User: The target is an AlpA family transcriptional regulator from Paracoccaceae.

Target sequence: MFSTHTQETVVGTGPSYVSDQHLAGRYSVSRPTIWAWLKKDPSFPKPVKLSPGCTRWRLDEIEAWEQSRAAA

Starting minibinder: MLEELTLEELYEVFIDLIAEIVDLIEESGDAADLEALERFMDENADVMDKGALSPEEQRRAIEELEKMKEEIKEKVRRKRRAS

Predicted complex (target, then binder):
């Protein structure tokens, strides 16, 4: 259960990993668009290969990237 | 030409093609092209996973995307002339 909460968000747990499908839904874009961002935007987080067939992004890196873009 | 590239180089060519095709799809405005690219990715479950394909499989994926890219480029060219 993600209950981070309260008035201030506290994040003290280990990383969550998300797929290109998750990110596509999160940003309302296609999966190929996520991979295009990886190539075109040096600040977009690089994924991690957790095992064969399992390439994922760390959610904390995604959230940091979102914050950096919002501050623009 | 592709036979001279390492698997890592082939993967980079492949990802570059994905990015180019996304740009062309945005210009063509044709949702069917996006659906075709997504179907390609679904049918080739390991295609996006670096190192999952053999060099021969990666070259085949590149050739398929190059064909798709050229088809979309023709649509964009026709759209420009029809304007």
């Amino acid at each position: 259960m993600f209950s981070t909460h309260t008035q201030e968000t506290v994040v003290g747990t280990g990383p969550s990993y998300v797929s290109d499908q998750h990110l596509a839904g999160r940003y309302s874009v296609s999966r190929p668009t996520i991979w295009a961002w990886l190539k075109k935007d040096p600040s977009f987080p690089k994924p991690v290969k957790l095992s064969p067939g399992c390439t994922r992004w760390r959610l904390d890196e995604i959230e940091a990237w979102e914050q950096s873009r919002a501050a623009a | 030409m592709l036979e001279e590239l390492t698997l890592e180089e082939l993967y980079e060519v492949f990802i570059d093609l994905i990015a180019e095709i996304v740009d062309l799809i945005e210009e063509s405005g044709d949702a069917a092209d996006l659906e075709a690219l997504e179907r390609f990715m679904d049918e080739n479950a390991d295609v996006m996973d670096k190192g999952a394909l053999s060099p021969e499989e990666q070259r085949r994926a590149i050739e398929e995307l190059e064909k798709m890219k050229e088809e979309i480029k023709e649509k964009v060219r026709r759209k420009r002339r029809a304007s």

Reply: All structures and binding outcomes here are computed predictions, with no affinity measurements behind them.

User: What does D49N do? The binder's loop residue Asp49 rests against the target's Gly53 and hydrogen-bonds to its backbone and to Thr55.

Reply: Predicted binding is weaker, and the mutant has no reliable docked position. Asparagine is similar in size but neutral, so these hydrogen bonds may depend on a charged acceptor.

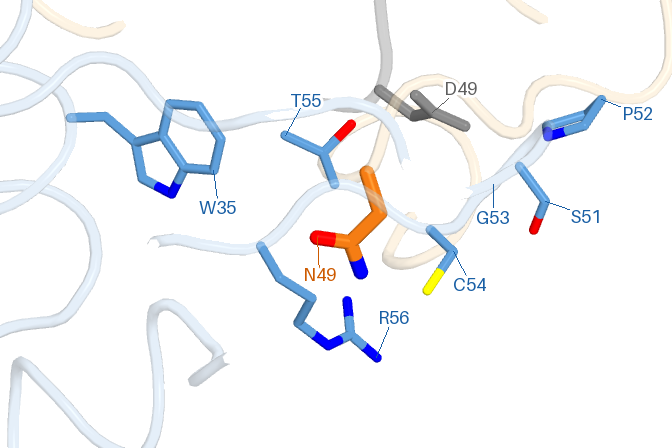
D49N near the target's Gly53 and Thr55, with the old side chain gray, the new one orange and target residues blue. Each close-up shows one of several predicted models, with close polar atoms joined by dashes; the description keeps to bonds found in a majority of the models.

User: And E12L? Glu12, in the binder's first helix, has no lasting contact with the target.

Reply: Predicted binding is unchanged, so the starting design remains the current lead. Leucine finds no steady partner either, although binder Asp49 gains a salt bridge to target Lys49.

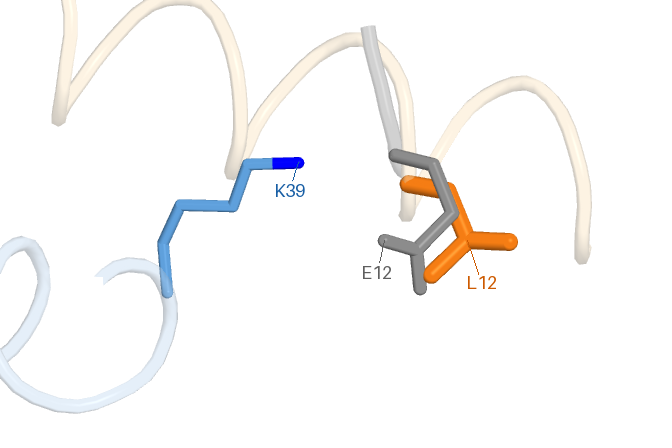
E12L beside the target's Lys39.

User: Ile18, in the same helix, packs against the target's Pro32. What about I18Q?

Reply: It is predicted to impair binding severely, leaving the complex poorly defined. A polar amide is probably a poor substitute for hydrocarbon against the proline ring.

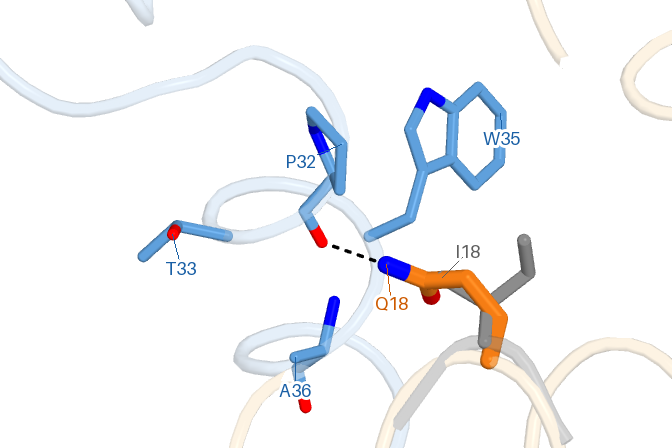
I18Q with the target's Pro32, Trp35 and Ala36.

User: What about A19E/V22I/L34K? Ala19 touches the target's Ala36 and Lys39, Val22 its Pro32 and Ala36, and Leu34, in helix 2, its Ser30.

Reply: Predicted binding is much weaker, with no dependable binding mode. Two new charges and extra bulk may disturb close packing, but no single change can be blamed.

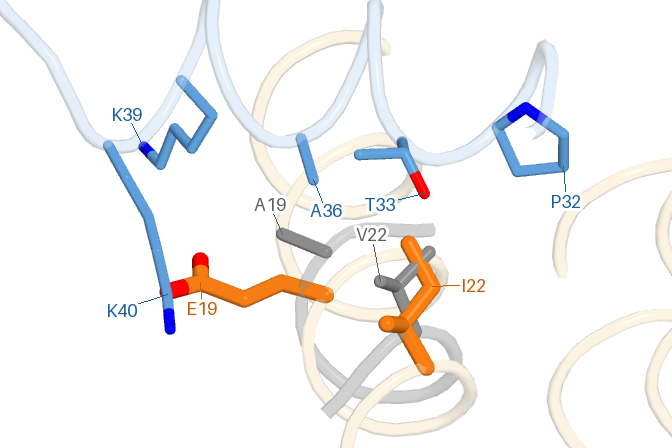
A19E and V22I facing the target's Pro32, Ala36 and Lys39.

User: The binder's loop residue Met48 lies against the target's Trp35. How does M48F fare?

Reply: The change is predicted to be damaging, and the binder's placement becomes uncertain. Flexible methionine may fit against tryptophan in a way that a rigid ring cannot.

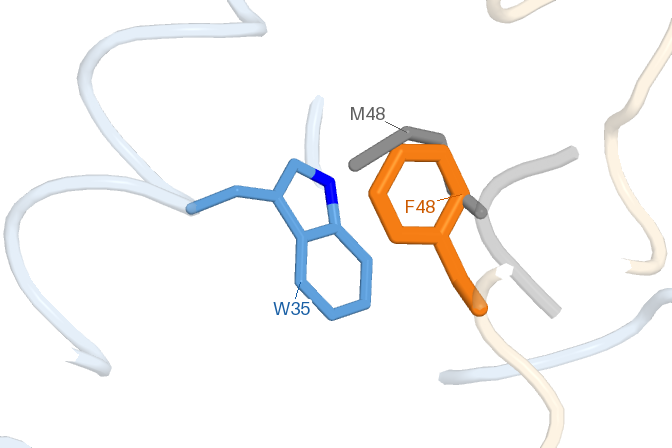
M48F next to the target's Trp35.

User: And E12S/I15L/K73R? Glu12 and, in helix 3, Lys73 have no steady target partners, while Ile15 grazes the target's Trp35 and Lys39.

Reply: Predicted binding is improved, making this mutant the current lead. Ser12 hydrogen-bonds to Lys39 through both backbone and side chain, Leu15 keeps the light contacts, and Arg73 has no regular partner. Binder Ala19 also gains contact with target Lys40, and Val22 with Thr33. The serine's bonds could explain the gain, but the three changes are not separated.

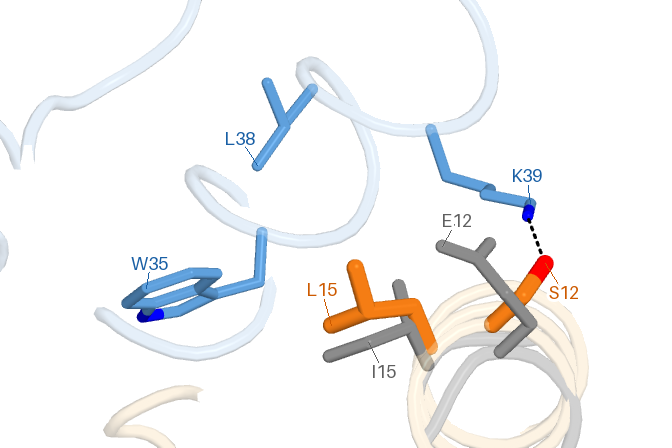
E12S and I15L near the target's Trp35, Leu38 and Lys39.

User: What happens with Y11H/A19V/M41V? Tyr11 brushes the target's Trp35, Ala19 meets Ala36, Lys39 and Lys40, and Met41, in helix 2, covers Arg31 and Pro32.

Reply: Predicted binding is sharply reduced, and no trustworthy arrangement emerges. Packing changes on two helices at once, so this mutant alone cannot identify the cause.

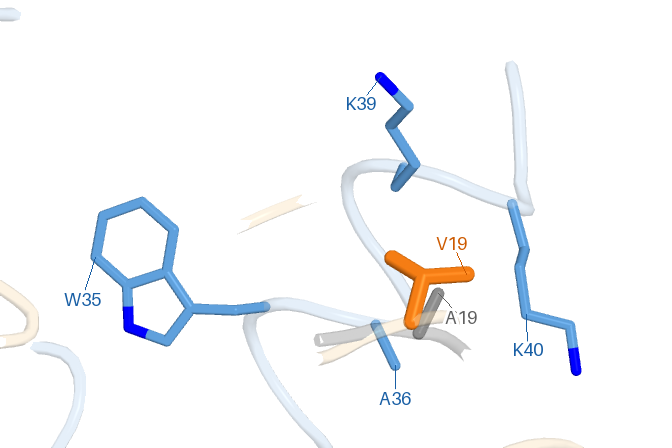
A19V, one of the three changes, with the target's Ala36, Lys39 and Lys40.

User: Asp42, in helix 2, forms a salt bridge with the target's Arg31. What does D42E do?

Reply: It is predicted to impair binding. Glu42 loses the bridge and only skims Arg31. The charge is the same, so the extra methylene probably puts the carboxylate out of position.

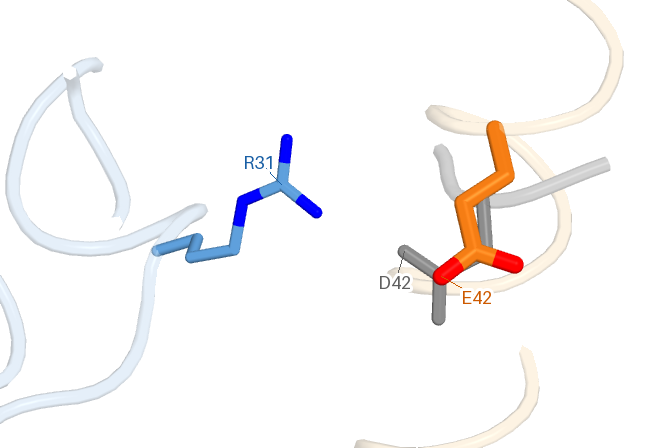
D42E opposite the target's Arg31.

User: What about M41V alone, replacing the side chain that covers the target's Arg31 and Pro32?

Reply: Predicted binding is far weaker. Val41 makes no sustained target contact, probably because it is too short, and its branching also suits a helix less well. This change could suffice to explain the Y11H/A19V/M41V result.

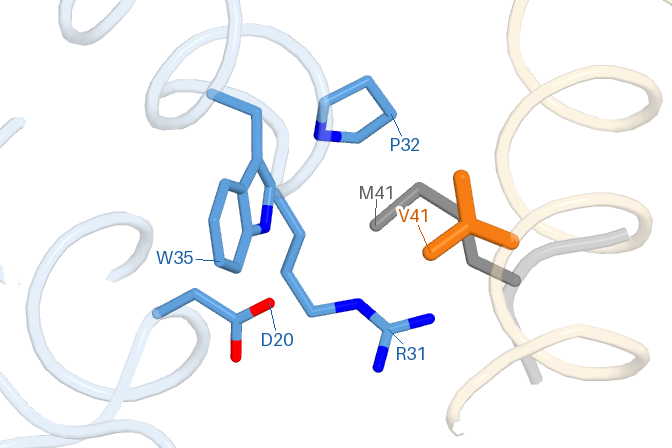
M41V with the target's Arg31, Pro32 and Trp35.

User: And L15Q? Leu15 lightly touches the target's Trp35 and Lys39.

Reply: This is predicted to be very damaging. Gln15 grazes the target's Leu38 and Lys39, and binder Val22 loses contact with Thr33. Such light contacts hardly explain so large an effect, though a nonpolar residue here may help seat helix 1.

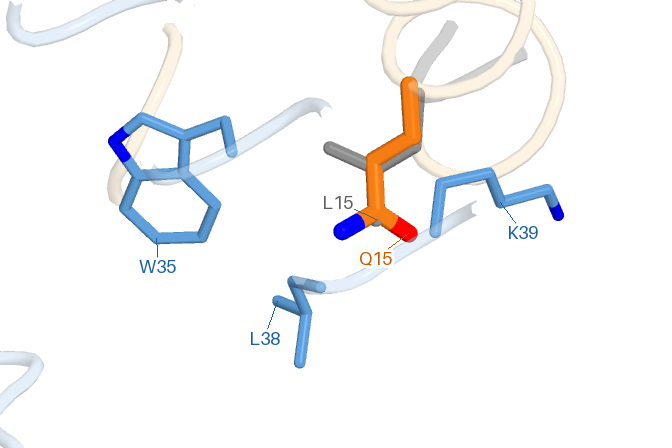
L15Q among the target's Trp35, Leu38 and Lys39.

User: Ala52, in the binder's loop, has no persistent target contact. How does A52R do?

Reply: Predicted binding is reduced, even though Arg52 reaches the target's Pro52. A bulky positive side chain may be unwelcome near the target's Lys49.

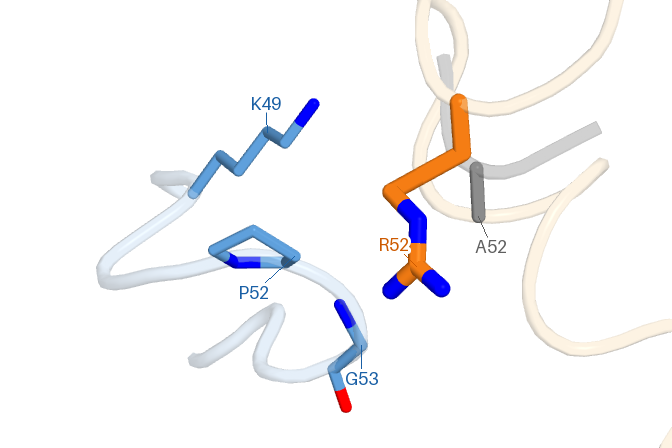
A52R near the target's Lys49, Pro52 and Gly53.

User: What about A19V alone? Ala19 sits against the target's Ala36, Lys39 and Lys40.

Reply: Predicted binding is much stronger, and this becomes the current lead. Val19 keeps the same partners, probably filling the space between the alanine and the lysine stems more fully. Binder Leu34 gains contact with Pro32, while Asp23 loses its salt bridge to target Lys40 and Lys50 its backbone hydrogen bond to target Lys49. The earlier triple mutant evidently masked a useful change.

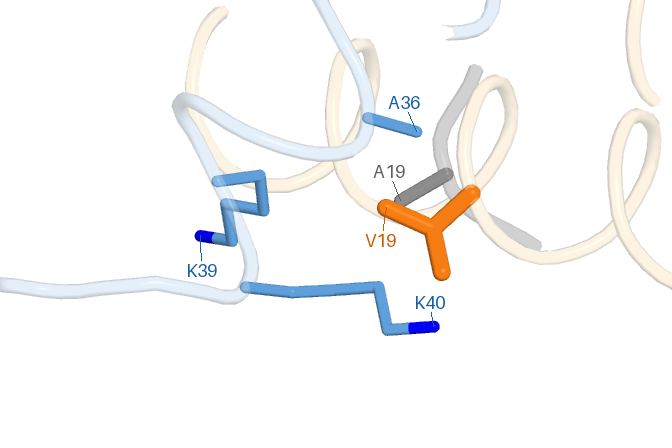
A19V against the target's Ala36, Lys39 and Lys40.

User: In the current lead, Val22 contacts the target's Pro32. What does V22N do?

Reply: It is predicted to be tolerated, without a gain, so valine stays. Asn22 still meets Pro32 and adds a hydrogen bond to the target's Thr33, which may offset the cost of burying a polar group.

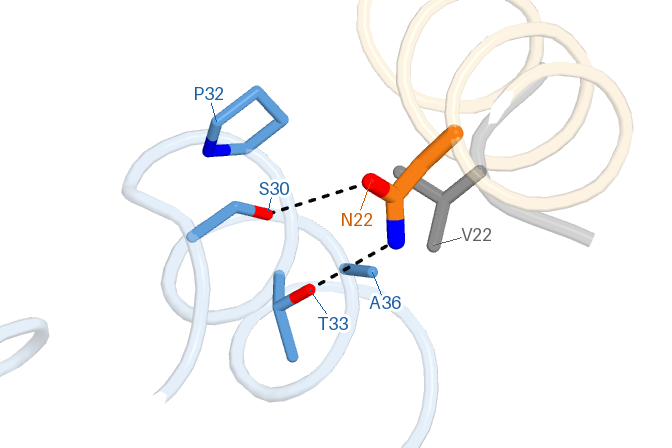
V22N beside the target's Pro32 and Thr33.

User: And L34F/E38A/D46Y? Leu34 touches the target's Ser30 and Pro32, Glu38 its Pro32, and the loop's Asp46 just reaches its Gly53.

Reply: Together they are predicted to impair binding greatly, and the docking becomes unreliable. Two new rings may crowd the interface while alanine removes packing, but their individual effects are unknown.

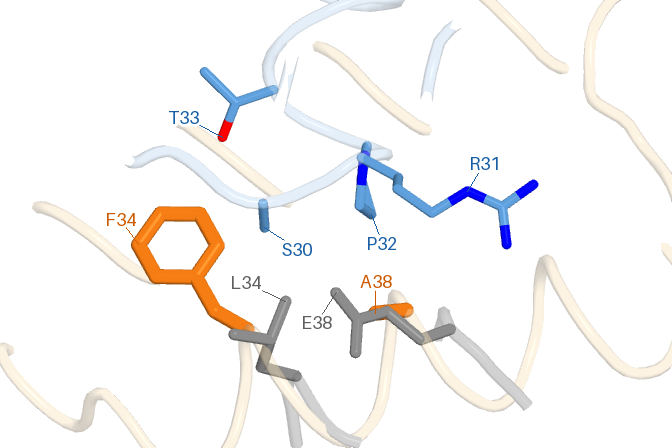
L34F and E38A around the target's Ser30 and Pro32.

User: Ala52 now makes slight contact with the target's Lys49. What about A52G?

Reply: The change is predicted to be advantageous and is carried into the current lead. Gly52 has the same faint contact, so contacts do not explain the gain. Glycine may let the loop bend more comfortably, which would also fit arginine's poorer result.

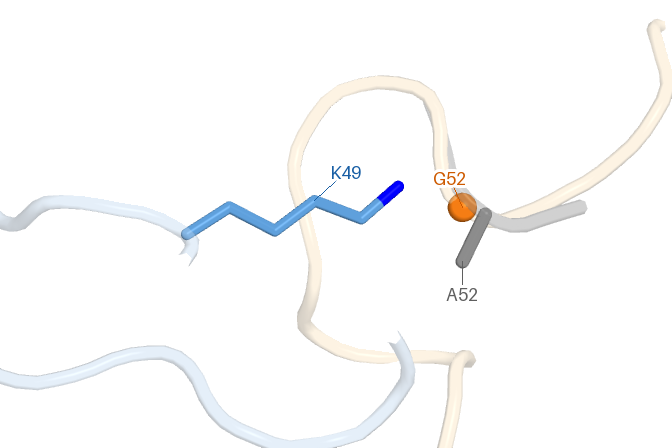
A52G near the target's Lys49.

User: Glu38, in helix 2, leans on the target's Pro32. How does E38N fare?

Reply: Predicted binding is essentially unchanged, so glutamate stays. Asn38 only brushes the target's Arg31 and Pro32, suggesting that neither the charge nor close packing is crucial here.

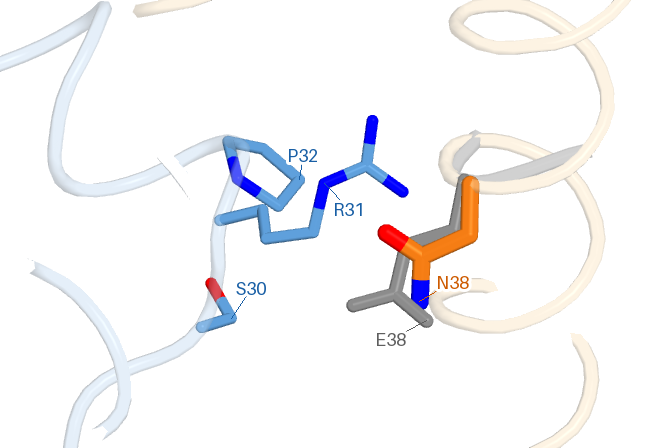
E38N with the target's Arg31 and Pro32.

User: Which design is best overall, and what does this target want?

Reply: The best carries E12S/I15L/A19V/A52G/K73R. Its predicted binding is much stronger than the starting design's, with a confidently modelled interface.

Final sequence: MLEELTLEELYSVFLDLIVEIVDLIEESGDAADLEALERFMDENADVMDKGGLSPEEQRRAIEELEKMKEEIREKVRRKRRAS

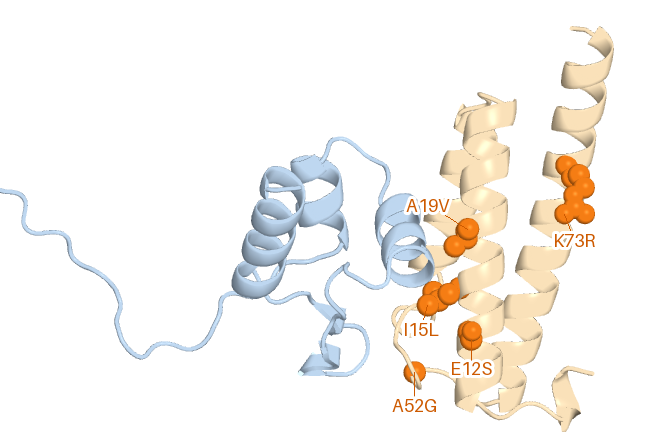
The final complex, with the target pale blue, the binder pale orange and side chains that differ from the start as orange spheres.

The predictions favor nonpolar packing along the target's helix from Arg31 to Lys40. On the binder, that means Ile18 near Pro32, a long Met41 over Arg31 and Pro32, flexible Met48 against Trp35, Leu15 beside Lys39, and Val19 against Ala36, Lys39 and Lys40. Binder Val22, Leu34, Leu37 and Glu38 also surround Pro32, with asparagine tolerated at 22 or 38.

Polar contacts frame this patch. In the final model, binder Ser12 and Asp16 engage Lys39, Asp23 again pairs with Lys40, and Asp42 pairs with Arg31. In the binder's loop, Asp46 and Asp49 hydrogen-bond to the target's Gly53 backbone, Asp49 also bonds to Thr55, and glycine is preferred at 52.

The predictions argue against glutamine at 15 or 18, a shorter side chain at 41, a longer acid at 42, a rigid ring at 48, loss of the charge at 49 and arginine at 52.